# Side-chain changes in a minibinder for a NUDIX domain-containing protein

The target, a NUDIX domain-containing protein from Hyphomicrobiales: MSEGMRETPVRKPRPEIRFRRKVVIYATWHEKLLIFTEPDFPEVGVQVPGGTVEDGEELEAAARRELLEETGLAPPGAFEPLGEMTYVFQSETFERGAVRFQHHRTFFHVALDDVAAENWAWTEQTPDGGGPPIRMAFSFVPLLPPPVLFGRLDALLPELLVRLDLEVPGR

The starting binder, 64 residues long: MKTVRFTPAGYSGSEIEITLPDDKKSAVADRTVIDDDGEEKTLRVHLRFEPGARRPKQVQIEEL

Structure prediction before any mutation:
Amino acid sequence: MSEGMRETPVRKPRPEIRFRRKVVIYATWHEKLLIFTEPDFPEVGVQVPGGTVEDGEELEAAARRELLEETGLAPPGAFEPLGEMTYVFQSETFERGAVRFQHHRTFFHVALDDVAAENWAWTEQTPDGGGPPIRMAFSFVPLLPPPVLFGRLDALLPELLVRLDLEVPGR
Amino acid sequence: MKTVRFTPAGYSGSEIEITLPDDKKSAVADRTVIDDDGEEKTLRVHLRFEPGARRPKQVQIEEL
Repeated sequence: MSEGMRETPVRKPRPEIRFRRKVVIYATWHEKLLIFTEPDFPEVGVQVPGGTVEDGEELEAAARRELLEETGLAPPGAFEPLGEMTYVFQSETFERGAVRFQHHRTFFHVALDDVAAENWAWTEQTPDGGGPPIRMAFSFVPLLPPPVLFGRLDALLPELLVRLDLEVPGR
Repeated sequence: MKTVRFTPAGYSGSEIEITLPDDKKSAVADRTVIDDDGEEKTLRVHLRFEPGARRPKQVQIEEL
């Protein structure tokens, strides 16, 4: 027997927003940007290191910690703030249903001066949000032209180019 | 080929359909929808699948 609800459209209101503070790291070497991809999910495209700022953690400390945890790099140079932006997206998963996030991102630049390898692999064994391990492939790409990054992670690349006194292509 | 159909929360009048090869573990697609306030929006939809699955493990949606 069909219930009457199948004949009436069911509204699924947008979920409440959950706020997160995030850091994003533009790590550079020889005018190239440190990026990664996920070989298992190529349509996601190119990303840069970053992560969630923990309660009570200062932003620069979060950026240093996330870079070290995700890449093994601990450059001694300054992490220079580049700016902030807000990124909003909705995630729907089997386990949690629909969740809407507002990420308050703070972008940092750090210059690398001791790079042992130009590419390497990493597997995130316990990804945030659960699920299977995530394979990551790290490499360096030219800043000119600036790469297109996933989820508007490229938002502050124009500011980085200005800070590095590099020409912005496509004008 | 596998087909994902869903109606995102907040876009109750708009069913999204994405078709992709069976061996793909991810996809991205842009779709025009009407939100619950009646406004037209373009959504970027990212899908992630577990190996062999026909339903996505995760769907991520960004308004463009």

The site has three parts. Binder strand 5 pairs with the target strand running from Tyr87 to Glu92, which leads into a loop bearing target Phe94. The binder loop from Thr7 to Ser12 lies along target Arg11 to Arg14. Binder strands 3 and 4 face target Phe41 and Phe150, beside the target's acidic Glu38, Asp40 and Glu43.

All structures and binding outcomes here are computational predictions, not measurements. Each mutant is made from, and compared with, the best design so far, called the reference. Residues belong to the binder unless marked as the target's.

1. G10E/R48A changes loop residue Gly10, whose backbone hydrogen-bonds to that of target Lys12, and Arg48 in strand 4, which forms a salt bridge with target Glu38 and rests on target Phe41. Predicted binding worsens greatly. The mutant cannot be placed reliably; the loss of glycine's flexibility, of the arginine's contacts, or of both could be responsible.

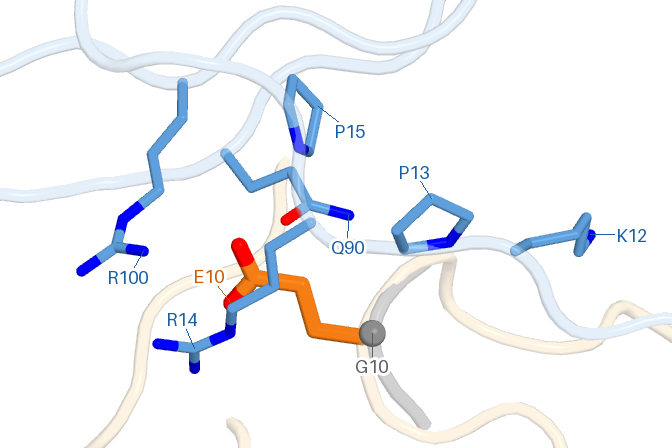
G10E laid onto the reference pose, with the old residue in gray, the new in orange, and target residues including Lys12 and Pro15 in blue. Only one of the repeated predictions is pictured each time, with dashes for its possible hydrogen bonds; the text goes by what most predictions agree on, which may be fewer bonds.

2. Q58N shortens a strand 5 side chain that hydrogen-bonds to target Ser91. With this change, binding is expected to go up sharply, and the mutant becomes the reference. Asn58 makes the same bond. A shorter amide may hold it with less freedom to lose, but the contacts do not explain so large a gain.

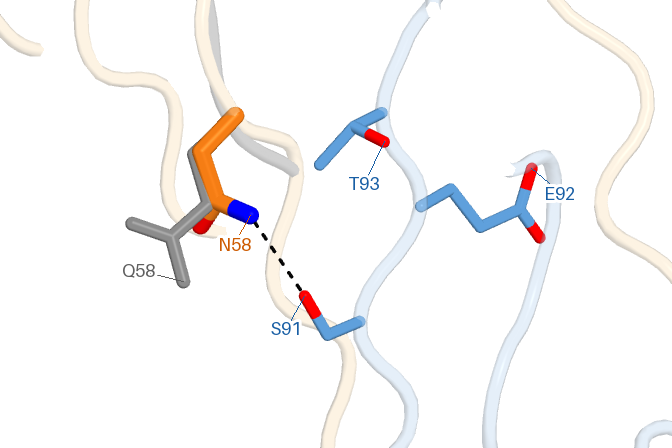
Q58N beside target Ser91, Glu92 and Thr93.

3. P8V/S26N/D36A replaces Pro8, which grazes target Gln90 and Glu92; Ser26, which sits against target Phe41 and hydrogen-bonds to target Glu43; and Asp36, which pairs with target Arg11. Judged against the reference, the modelled hold is far looser. No dependable pose emerges. A less rigid loop, a crowded position 26 or the missing salt bridge could each contribute.

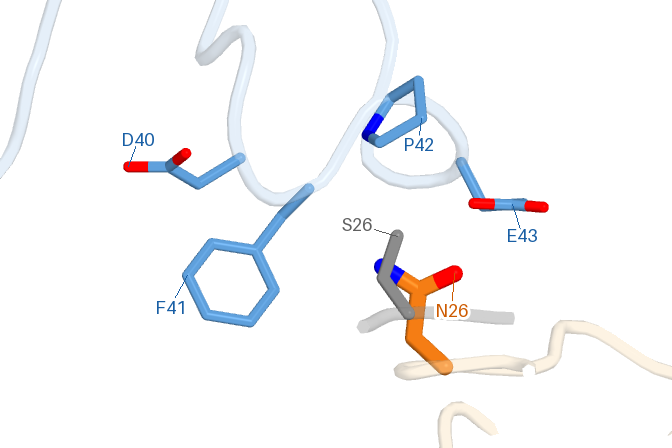
S26N beside target Asp40 to Glu43.

4. V59I enlarges a strand 5 residue whose backbone pairs with target Glu92. The mutant is predicted to outbind the reference and takes its place. Ile59 keeps the pairing, and Pro56 now rests on target Phe94. The extra methyl group may help this end of the strand settle against the aromatic ring.

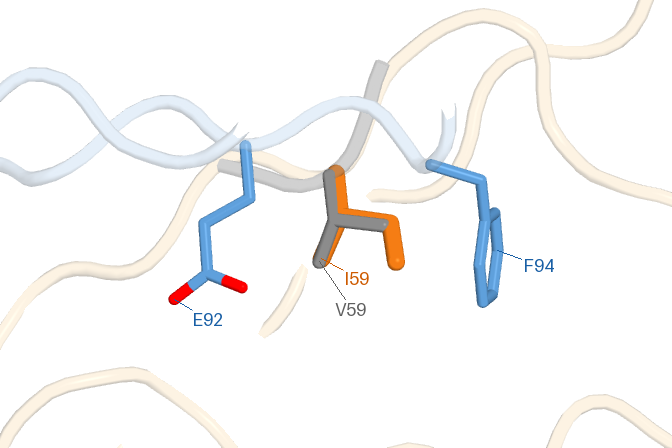
V59I beside target Glu92 and Phe94.

5. T7I/F49I/I59V alters Thr7, which lies against target Lys12 and bonds to it through the backbone, and Phe49, which skims target Phe41, and returns Ile59, opposite target Glu92, to valine. Computed binding worsens greatly, with no trustworthy pose. Undoing V59I probably costs something, but the shares of the other changes are unknown.

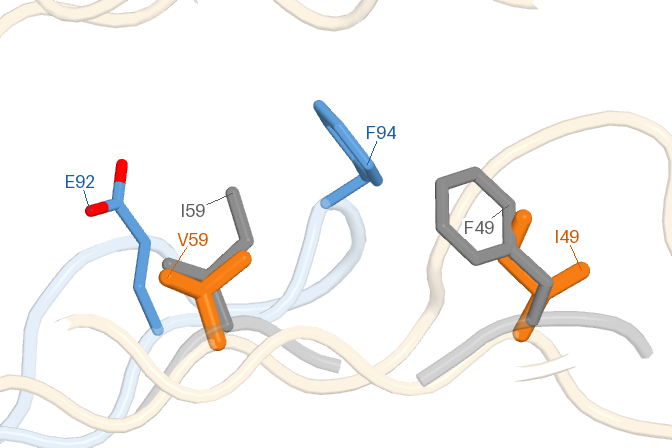
I59V and F49I, with target Glu92 and Phe94.

6. G10W/R48V/I59L changes the backbone partners of target Lys12 and Glu92, along with the arginine that meets target Glu38 and Phe41. Binding is predicted to go down steeply. Leu59 stays paired, but the binder shifts: Trp10 lies on target Pro15, Ile17 and Arg100, and Val48 finds no lasting partner. Despite new bonds elsewhere, Thr7 and Ser12 lose theirs to target Lys12, and Lys25 releases target Asp40. The bulky tryptophan may be displacing the loop.

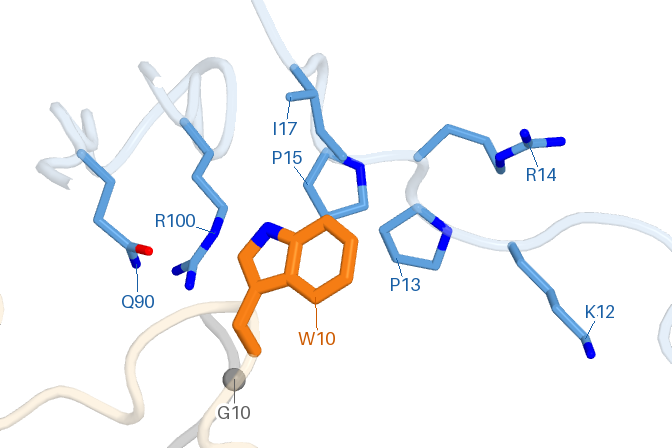
G10W among target Lys12, Pro15, Ile17 and Arg100.

7. K57L replaces a strand 5 lysine that only brushes target Thr93 and Pro132. The predicted hold is neither firmer nor looser, so the reference stays. Leu57 just reaches target Thr93, suggesting that neither charge nor hydrophobic bulk contributes much here.

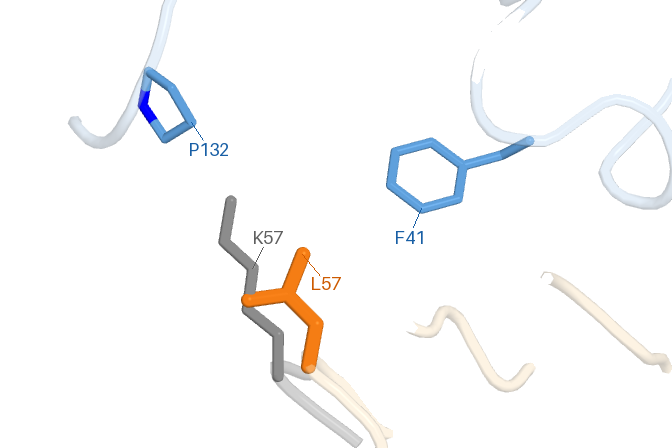
K57L with target Phe41 and Pro132.

8. S26F/K57E/I59R changes Ser26, against target Phe41 and bonded to target Glu43, together with peripheral Lys57 and strand-pairing Ile59. The mutant is predicted to underperform the reference. Phe26 contacts target Glu43, Val44 and Phe150, Glu57 remains marginal, and Arg59 adds a salt bridge to target Glu92 while touching target Phe94. These gains may not repay the loss of serine's hydrogen bond or isoleucine's strand-favoring shape.

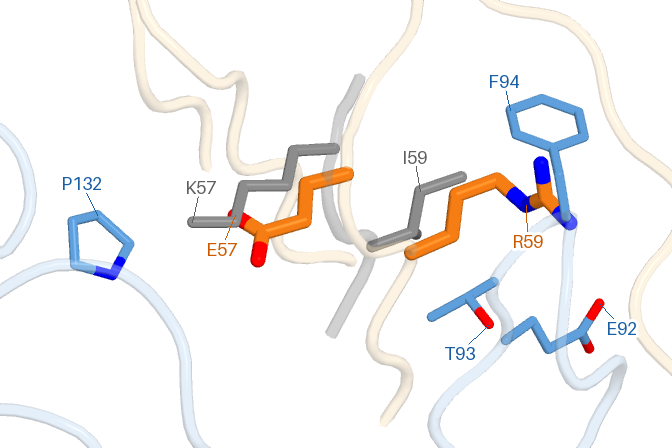
I59R and K57E beside target Glu92, Thr93 and Phe94.

9. I61L/E62D alters neighbors in strand 5. Ile61 pairs with target Gln90 and touches target Glu92, while Glu62 both hydrogen-bonds to and lies against target Tyr87. Modelled binding worsens. Leu61 keeps its contacts and adds packing with target Gln90; Asp62 keeps the hydrogen bond but loses the packing. Aspartate may be too short, and both new residues generally favor strands less than those they replace.

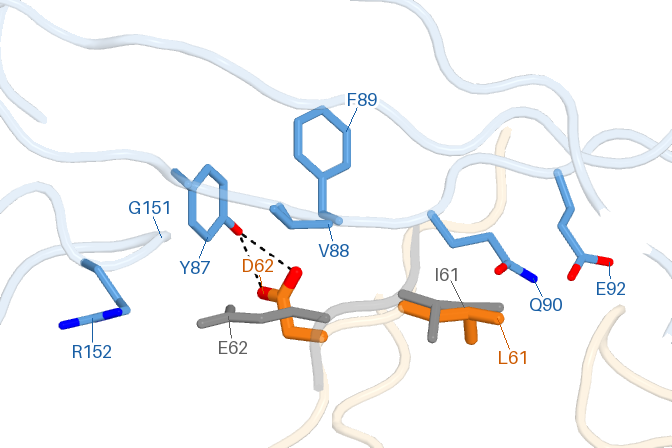
I61L and E62D beside target Tyr87, Gln90, Glu92 and Arg152.

10. K25L/K57S removes a loop lysine salt-bridged to target Asp40 and the lysine skirting target Thr93. Binding is expected to go up, and both changes enter the reference. Leu25 lies on target Phe41, Ser57 makes little contact, and Val4 now reaches target Phe94. Covering the ring of target Phe41 plausibly outweighs an exposed salt bridge, although neither change is tested alone.

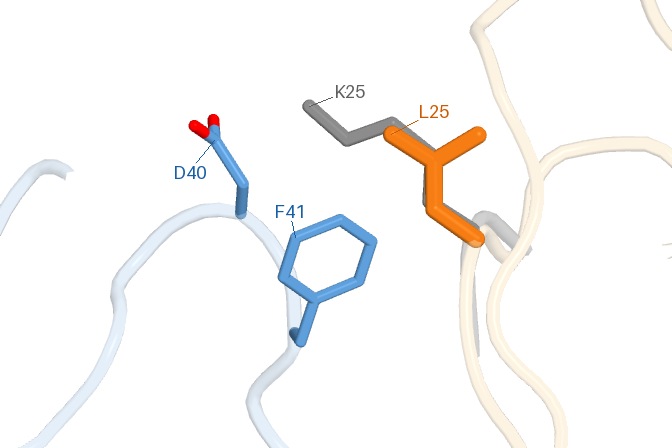
K25L beside target Asp40 and Phe41.

11. V28A trims a strand 3 residue at the fringe of target Glu43. The computed hold is about as firm as before, and the reference is unchanged. Ala28 makes the same faint contact, so valine's extra bulk seems to add little.

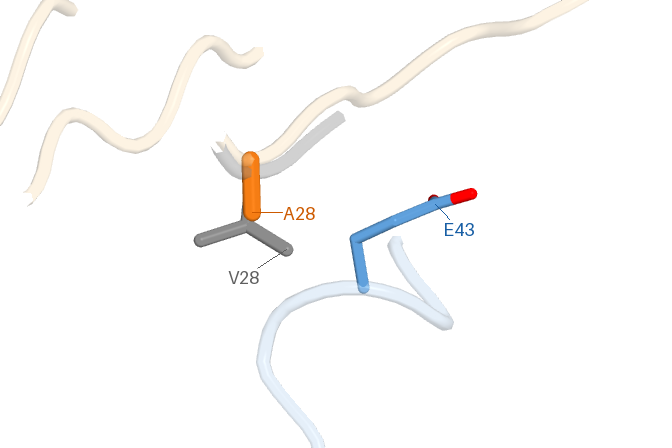
V28A beside target Glu43.

12. F6K/R48V/R55M replaces Phe6 and Arg55, both resting on target Phe94, and Arg48, the partner of target Glu38 and Phe41. The mutant is predicted to fall far short of the reference. Lys6 pairs with target Glu92, Val48 retains only target Phe41, and Met55 has no stable contact. Val4 also leaves target Phe94, and Thr7 and Ala9 lose backbone bonds. Uncovering that ring while losing the Arg48 salt bridge is a likely cause.

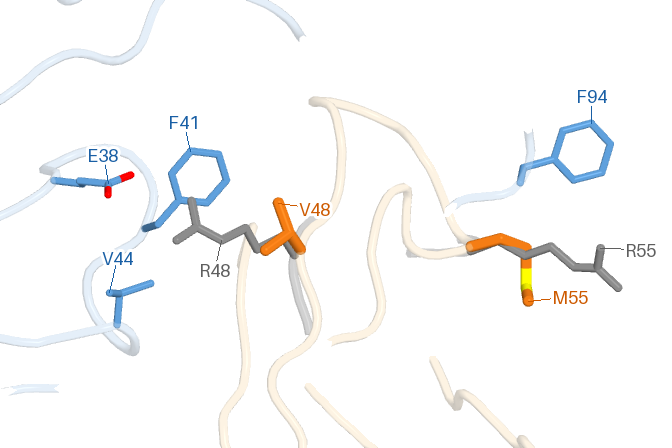
R48V and R55M with target Glu38, Phe41, Val44 and Phe94.

13. T7Q changes a loop residue whose backbone hydrogen-bonds to target Lys12. Predicted binding holds, and the reference keeps threonine. Gln7 makes the same bond, probably because a main-chain contact depends little on which of these polar side chains is attached.

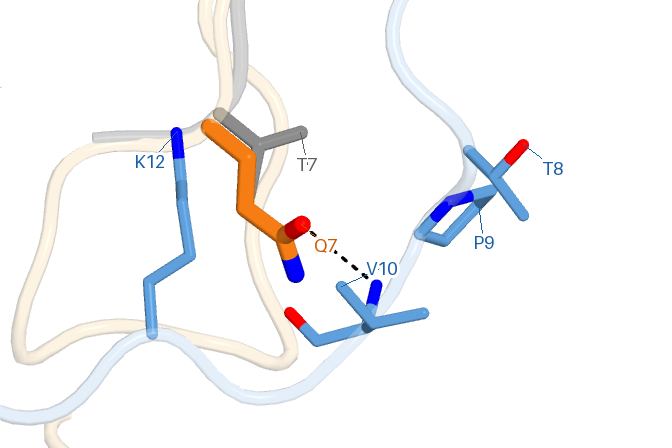
T7Q beside target Thr8, Pro9, Val10 and Lys12.

14. S26V/P56L/E62R changes Ser26, bonded to target Glu43; Pro56, on target Phe94; and Glu62, which in this reference meets both target Tyr87 and target Arg152. Binding is expected to go down sharply, and the pose is unresolved. Valine lacks serine's hydroxyl, leucine frees the loop backbone, and arginine would bring like charge toward target Arg152. Any of these might hurt.

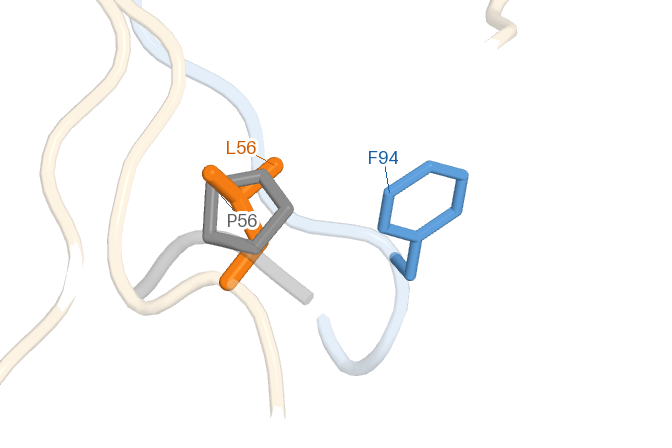
P56L laid onto the reference pose beside target Phe94.

15. V28K/Q60I alters Val28, in light contact with target Glu43, and Gln60, which lies on target Phe89. The modelled hold is essentially unchanged, so neither change is kept. Ile60 touches target Phe89 and Ser91. Lys28 forms no salt bridge with target Glu43, and Lys24 loses its own, so small gains and losses may cancel.

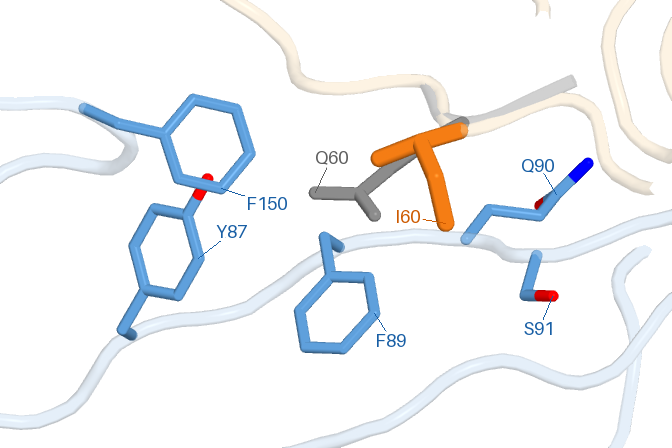
Q60I beside target Tyr87, Phe89, Ser91 and Phe150.

16. F6L/G10A/E62L replaces Phe6 on target Phe94, Gly10 opposite target Lys12, and Glu62 at target Tyr87 and Arg152. The mutant is predicted to underperform the reference by a wide margin. Leu6 and Val4 come off target Phe94, Ala10 loses the backbone bond, and Leu62 touches target Tyr87 without glutamate's polar bonds. The damage is plausibly spread across these positions.

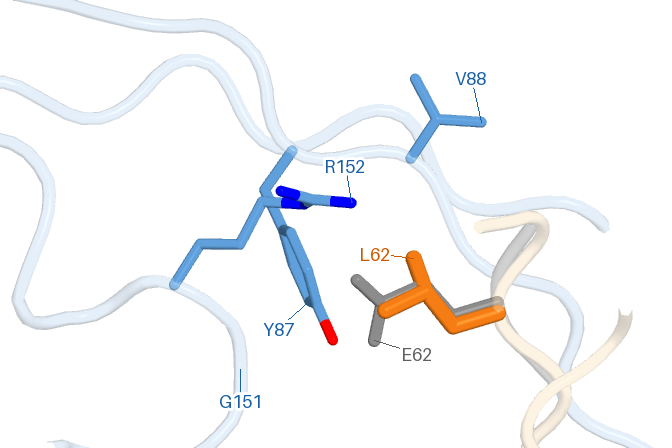
E62L beside target Tyr87 and Arg152.

17. A27D changes a strand 3 alanine that just reaches target Glu43. Computed binding worsens. Asp27 puts its negative charge close to that glutamate, and with nothing else changed, repulsion is the likely reason.

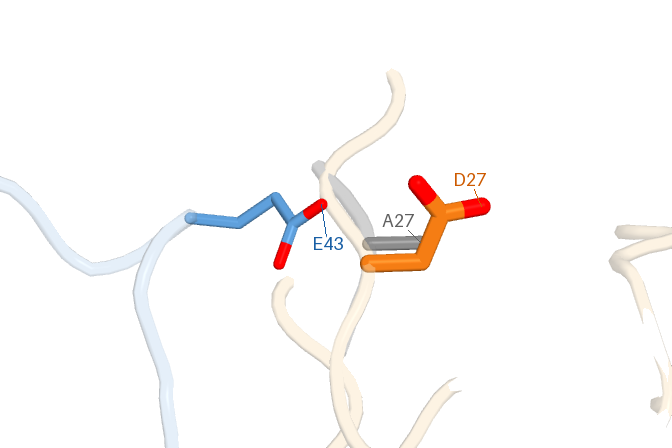
A27D beside target Glu43.

18. A9Y/H46L/E50I changes Ala9, whose backbone bonds to target Gln90 and Glu92; His46 in strand 4, on target Phe150; and Glu50, a loop residue without a regular partner. Binding is predicted to go up, and this mutant becomes the reference. Tyr9 keeps the backbone bonds and nestles among target Lys12, Pro13, Glu92, Gly97 and Ala98. Leu46 spans target Val44 and Phe150, while Ile50 remains unengaged. Added packing at positions 9 and 46 probably helps, though their effects cannot be separated.

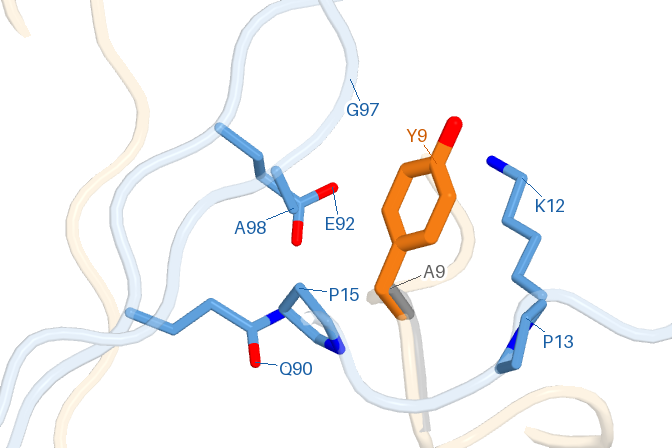
A9Y among target Lys12, Pro13, Gln90, Glu92, Gly97 and Ala98.

The best design carries A9Y/K25L/H46L/E50I/K57S/Q58N/V59I. Its interface is confidently modelled, and it is predicted to bind far better than the start.

Its sequence: MKTVRFTPYGYSGSEIEITLPDDKLSAVADRTVIDDDGEEKTLRVLLRFIPGARRPSNIQIEEL

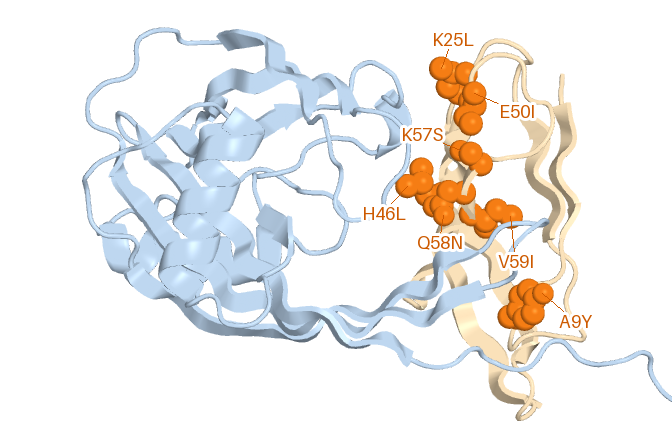
The final complex, with the target in pale blue, the binder in pale orange, and side chains that differ from the start as orange spheres.

For this target, the predictions favor a binder strand paired with target Gln90 and Glu92, carrying branched, strand-forming isoleucines at 59 and 61. They prefer the short amide of Asn58 at target Ser91, and the best designs retain the long, acidic Glu62 for target Tyr87 and Arg152. Along target Lys12, the binder loop works largely through its backbone, with room for tyrosine at 9 and an apparent need for glycine at 10.

The predictions also favor covering the target's aromatic rings: Val4, Phe6, Arg55, Pro56 and Ile59 around target Phe94, Leu25 on target Phe41, and Leu46 on target Phe150. The neighboring acids appear to suit a small hydrogen-bond donor, Ser26, at target Glu43, and a long cation, Arg48, at target Glu38. Positions 7, 28 and 57 tolerate some variation.

The clearest thing to avoid is negative charge at 27. Replacing Phe6, Gly10, Ser26, Arg48 or Glu62 also looks risky: every mutant that does so has weaker predicted binding, although each carries other changes too.